Designing a minibinder against an Abi family protein

The target is an Abi family protein from Micrococcales, possibly a single domain of it.

Target sequence: MPQSTTTDLIVQSLHVSRFGTYARAAGGDMKLALRLYLWNLDLAAAFHSCLSVTEVLLRNAMDAQLRTWNAAQARADGGTFPAEWLDDAAKPLHSLTSGARSTARVNAGKARAARPTEHPRKHEPITHDDVLAQLTFGVFVRLLPTTDVDDKTHRGRQVLWDEALAQAFPGAKDDPEGKIIASRVGRIHALRNRVAHMEPLLEVNVKARHRDMIQIVGAIDPRLQGWFASVSQLHEVVRRRPTT

Starting binder sequence: MSNVTLKKFLNSDVELLEVTDDGLKFKDPKEDSIITIPIEDILKDVLIKGKATVTLVVKSDRGILYLAIIVVEKDSDGNLTITEIEVDNLDKD

Modelled complex:
Amino acid sequence: MPQSTTTDLIVQSLHVSRFGTYARAAGGDMKLALRLYLWNLDLAAAFHSCLSVTEVLLRNAMDAQLRTWNAAQARADGGTFPAEWLDDAAKPLHSLTSGARSTARVNAGKARAARPTEHPRKHEPITHDDVLAQLTFGVFVRLLPTTDVDDKTHRGRQVLWDEALAQAFPGAKDDPEGKIIASRVGRIHALRNRVAHMEPLLEVNVKARHRDMIQIVGAIDPRLQGWFASVSQLHEVVRRRPTT
Amino acid sequence: MSNVTLKKFLNSDVELLEVTDDGLKFKDPKEDSIITIPIEDILKDVLIKGKATVTLVVKSDRGILYLAIIVVEKDSDGNLTITEIEVDNLDKD
């Protein structure tokens, strides 16, 4: 089986339902299509790196403000709610997160049970940070404001922004209702899901999504923005896109 | 002391105004803003000898943020050649 069968074997062996996407982008040139497939893996890895940093910074900035806010909320039975809002959340945080908090506690329990013998906290109880680590990115997206007034959570998200979450973004410019940051975070959430599912990214506007992440980081803390841009590999990967 | 040259200016939101041994200056005609990149900001990441890509977030004279992507080579005499540069407005889209 001559020279073309090696490429055909590789393509067949990958069994990717989306290989047609690479073949179409390559105009039927299967060698270029394979190079685009491999390049897409590099692009996904570079996005994963940037997305991971963005998500950690976002989660931690929002959590800090939610802890402060929740500790200030009055209970019906007297006293206040705990700073550990994942344990017991005041309205509207409660209704916005009740299912997600329950799921995250279950998953933190599973992660604790799976700790290897050498784990430094092998025998320690689950902390707030352990539960926080189990929340999905979508939970934080759904805490931010929405423009959809028909969404039943619309009012609760805006209350939470006004009372707490705006302070997670002291570097934000001209965003008093949080619509700009929420829009950027929503786009990044959609990208993150595509990366996690190993989807083709050939049509993604890489520069625009990179700007969204740099601007999210800057909204959290302008001092981190230059560092975030400097460690990103996205510009190097874009420059290596195969064309022939 | 070091000579700075520019070989290639890529797909940018700005126009080149100046290349000197002290740095680079650009104009964004849509925003009517001036961007200055001091040479020392480029040098922070350049190896003693070789090729580096330097990525900077730069604020213009009007406070608009730009992303500068600078591919730079440093020869054994300390001369800098900017082989590629792209400067994009971070606030667009």

Every structure and outcome here is computed, and none is measured.

Problem: What does N89D, on binder strand 7, do?

Solution: It is predicted to be tolerated, without benefit, so the starting design remains the running best. Both amide and acid only graze target R211, and the added charge finds no salt bridge.

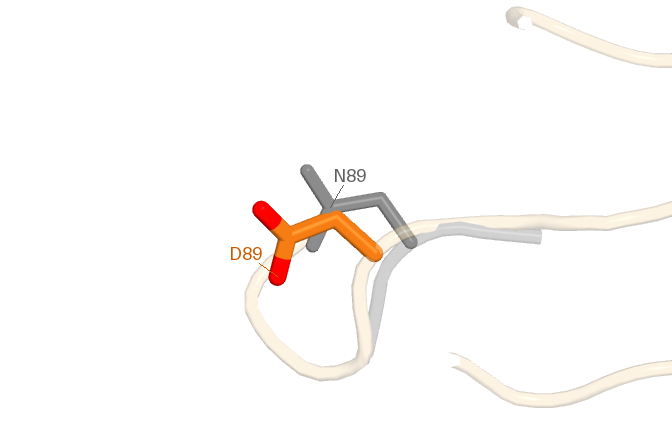
N89D is shown with the old side chain gray and the new one orange; target residues, blue in these close-ups, are too distant to appear here. Throughout, dashed lines are the polar contacts of just the one model drawn; only those that persist from model to model count as bonds in the text.

Problem: How does K92E, a charge reversal in the binder's tail, fare?

Solution: It scores level with the running best and is set aside. Lysine lies against the like-charged target R211. Glutamate removes that pairing but hardly reaches the arginine.

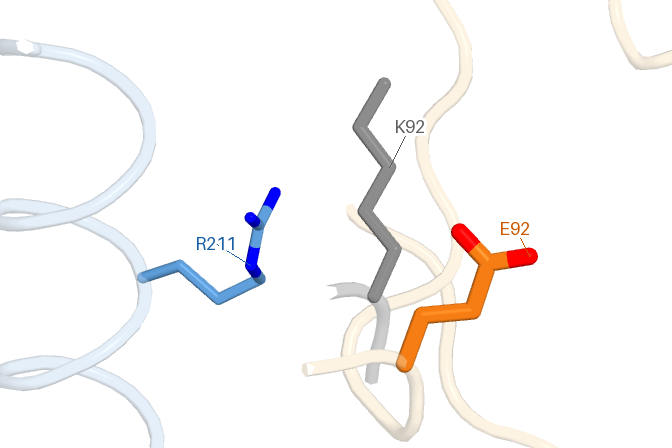
K92E is shown with target R211.

Problem: What follows from T53R/V57L/L90F, which enlarges two side chains on strand 5 and one in the tail?

Solution: The mutant comes out behind in the prediction and is dropped. Originally, binder T53 hydrogen-bonds to target E236, V57 rests on target Q225 and G226, and L90 lies against target R211 and I214. The mutant cannot be placed reliably on the target. Crowding is plausible, but no single edit can be blamed.

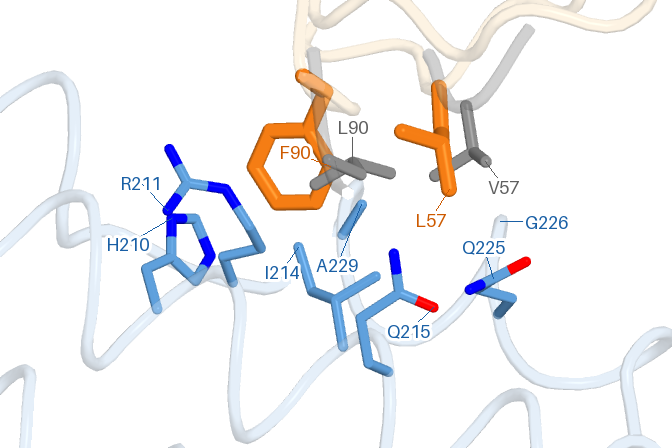
L90F and V57L are shown with target residues including R211, I214, Q225 and G226.

Problem: Does L67A/E84Y/E86V, on strands 6 and 7, help or hurt?

Solution: It is expected to hurt and is not kept. It shortens the leucine covering target I214 and removes the acids paired with target R239 and K207. Any of these losses could matter, since no dependable binding arrangement emerges.

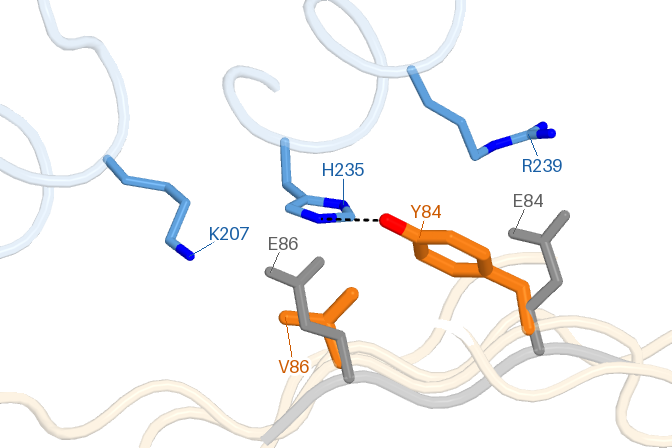
E84Y and E86V are shown with target K207, H235 and R239.

Problem: What about E84F/L90M, on strand 7 and the tail?

Solution: This mutant scores below the running best and is discarded. Phenylalanine cannot keep the salt bridge to target R239, and flexible methionine may fit target R211 and I214 less well than leucine. The modelled complex is too uncertain to show the new contacts.

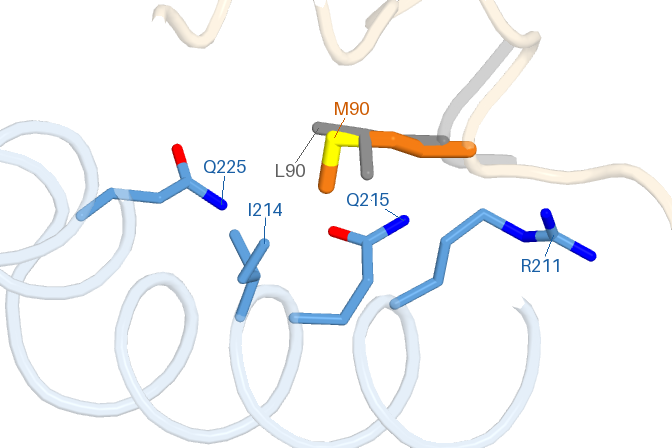
L90M is shown with target R211, I214, Q215 and Q225.

Problem: What is the effect of A52H, on strand 5?

Solution: It is predicted to be advantageous and becomes the running best. Neither alanine nor histidine touches the target consistently, so the contacts do not explain the gain.

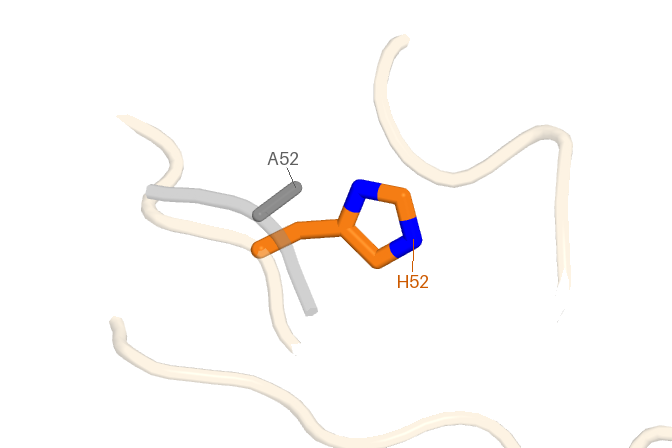
A52H is shown, with no target residue near enough to draw.

Problem: How does T55N, further along that strand, compare?

Solution: It is expected to enhance affinity and is carried forward. Threonine touches target A229 and H235, hydrogen-bonding to the latter. Asparagine stays against A229 and instead bonds to the target backbone at A229 and S232. Its longer reach and amide group probably suit these main-chain partners.

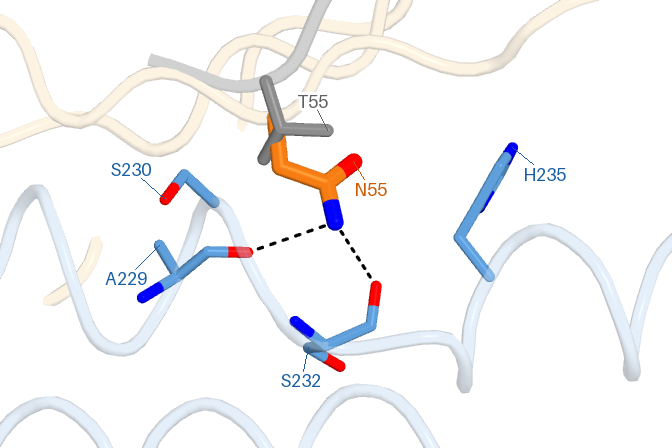
T55N is shown with target A229, S230, S232 and H235.

Problem: What happens with D45S/E84M/D93G, which removes acids from helix 1, strand 7 and the tail?

Solution: The prediction is about even, and the running best stands. Binder D45 and D93 only brush the target beforehand. Methionine at 84 gives up the salt bridge to target R239 but still leans on it, suggesting that this bridge is dispensable.

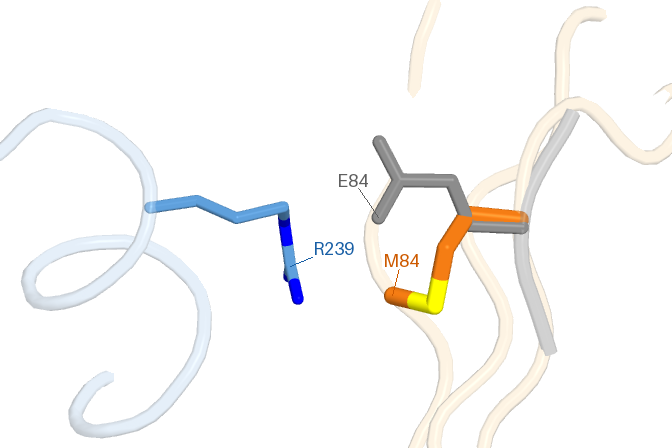
E84M is shown with target R239.

Problem: Where does T53V/V71N/E86D, spanning strands 5 to 7, land?

Solution: It scores above the running best and replaces it. Binder T53 touches only target E236, whereas valine also meets target H235 and R239, and the binder backbone at 52 and 53 now hydrogen-bonds to E236. Binder D86 keeps the salt bridge to target K207 and also rests against it, while binder D88 loses its bridge to that lysine. Binder N71 makes less contact with R239 than valine does. A closer fit along strand 5 may explain the gain, though no edit is isolated.

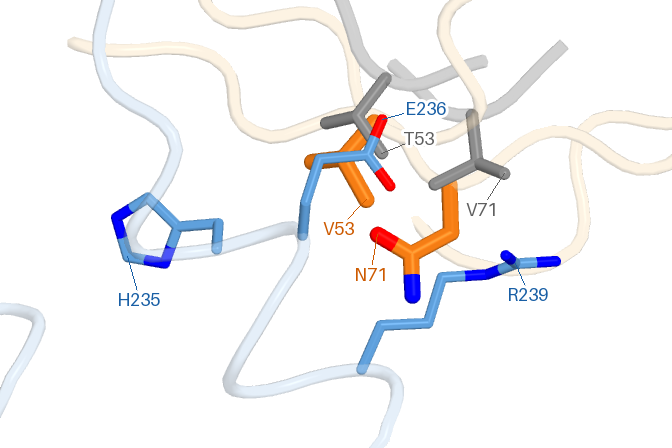
T53V and V71N are shown with target H235, E236 and R239.

Problem: What does H52A/D88S, on strands 5 and 7, do?

Solution: It is predicted to be damaging, so both residues stay as they are. Binder D88 by now touches target K207 and forms a salt bridge with target R211, whereas serine offers only a hydrogen bond to R211. Alanine at 52 loses the histidine's packing against target R239, and its backbone hydrogen bond moves from target E236 to R239. Either edit could be responsible.

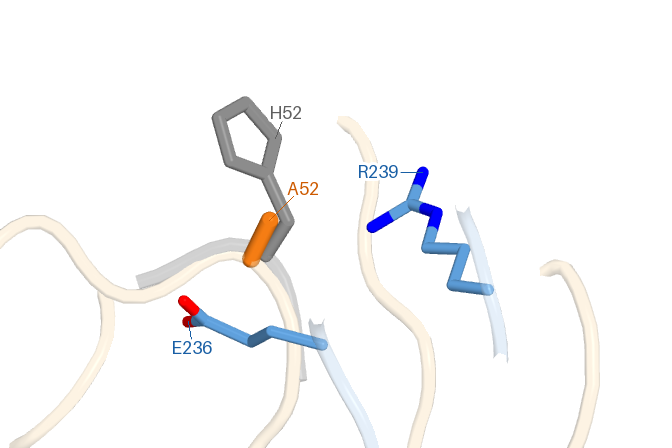
H52A is shown with target E236 and R239.

Problem: And K51R/H52A, both on strand 5?

Solution: This pair is predicted to be tolerated but is not adopted. Arginine bonds to the backbone of target S230 just as lysine does, and binder A52 again bonds through its backbone to target R239. This points toward D88S as the previous mutant's liability, unless arginine is compensating for the lost histidine.

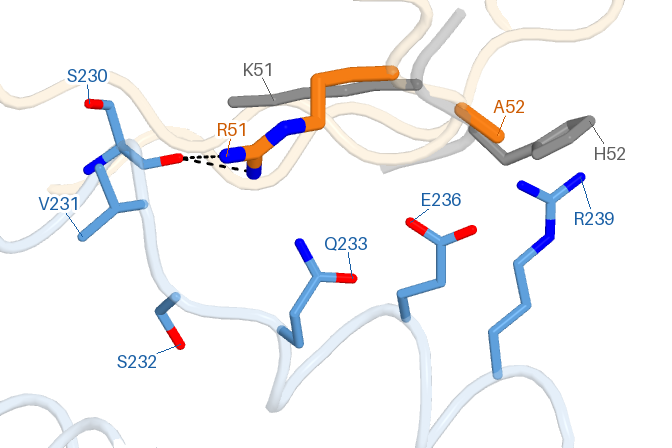
K51R and H52A are shown with target residues including S230, E236 and R239.

Problem: How does L16V/D45Q/N71D, on strand 2, helix 1 and strand 6, fare?

Solution: It comes out ahead in the prediction and is the new running best. Where binder N71 only skims target R239, aspartate lies against it and forms a salt bridge. Binder Q45 gains contact with target S230, while position 16 has no stable target contact either way. The new charge pair is a likely contributor, but the edits share the credit.

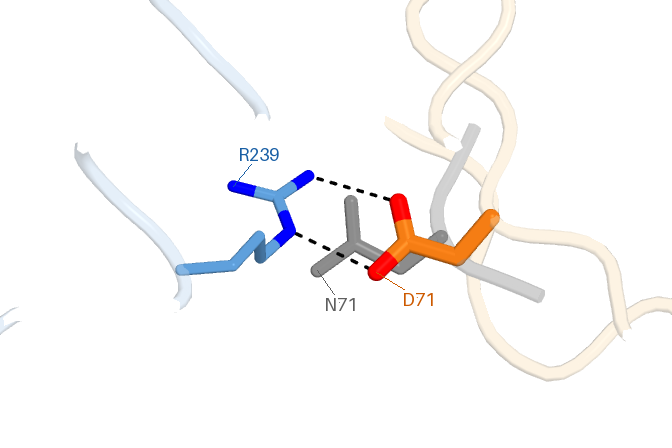
N71D is shown with target R239.

Problem: What comes of V57T/N89D, on strands 5 and 7?

Solution: It scores far below the running best and is rejected, with no reliable placement on the target. N89D alone is neutral in the starting design, so suspicion falls on V57T. Valine sits on target Q225 and G226, and the similarly shaped threonine may bury a hydroxyl there without a hydrogen-bonding partner.

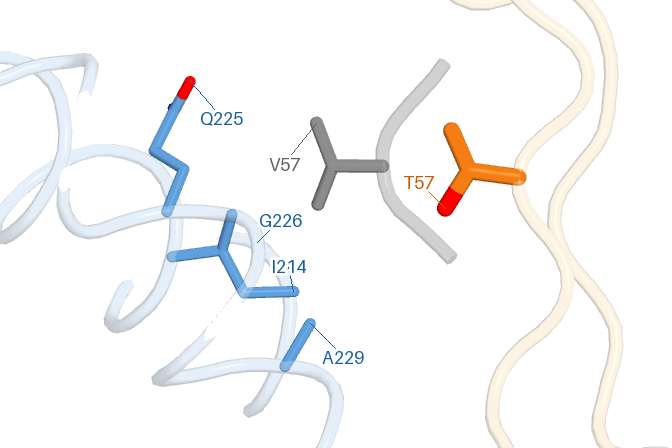
V57T is overlaid on the earlier design's pose, with target I214, Q225, G226 and A229.

Problem: What does N89P, on strand 7, change?

Solution: Predicted affinity is about the same, and the running best is retained. Proline, like asparagine, scarcely reaches target R211. Nearby, binder D88 loses its salt bridge to that arginine while the backbone of binder K92 gains a hydrogen bond to it, changes that may offset each other.

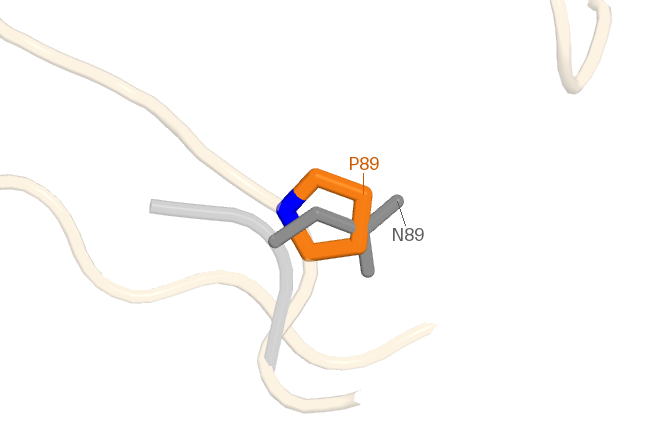
N89P is shown, with no target residue close enough to include.

Problem: What is the result of K92A/D93T, at the binder's C-terminus?

Solution: The pair is expected to help and is kept. Alanine removes a positive charge from beside target R211. Threonine removes a negative charge near target D212, at the cost of a salt bridge to target R187. Less repulsion may be the reason, although the neutral K92E result suggests that losing the lysine is not always enough.

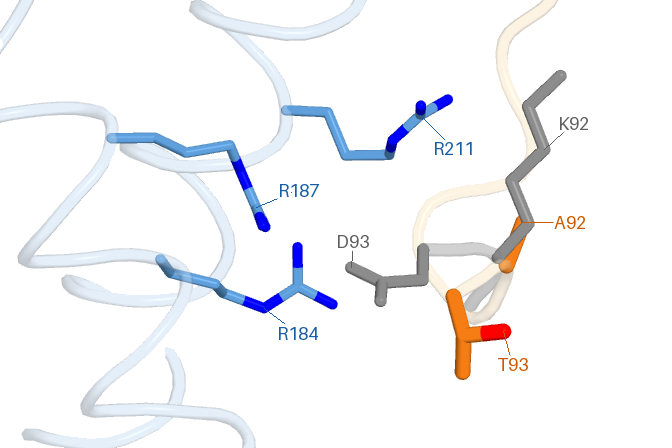
K92A and D93T are shown with target R184, R187 and R211.

The overall best design carries L16V/D45Q/A52H/T53V/T55N/V71D/E86D/K92A/D93T. It scores far above the start, and its interface is predicted with confidence.

Final binder sequence: MSNVTLKKFLNSDVEVLEVTDDGLKFKDPKEDSIITIPIEDILKQVLIKGKHVVNLVVKSDRGILYLAIIDVEKDSDGNLTITEIDVDNLDAT

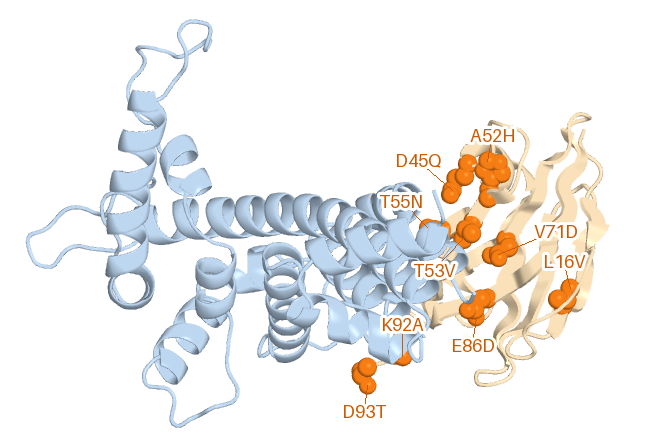
The final complex shows the target in pale blue and the binder in pale orange, with side chains that differ from the start as orange spheres.

Against this target, the predictions favor a sheet and adjoining tail that present aliphatic side chains: binder V53 and I69 against target H235, V57 against target Q225 and G226, and L67 and L90 against target I214. They also favor an amide at binder 55 to meet the target backbone, and aspartates at binder 71, 86 and 88 facing target R239, K207 and R211, respectively. Binder H52 is favored for unclear reasons, while glutamine at 45 and uncharged residues at 92 and 93 have support only in combinations.

The predictions argue most strongly against a polar side chain at binder 57. More tentatively, because these edits are tested in groups, they disfavor enlarging binder V57, replacing L90, trimming L67, placing an aromatic ring at 84, or removing the acid at 86 or 88.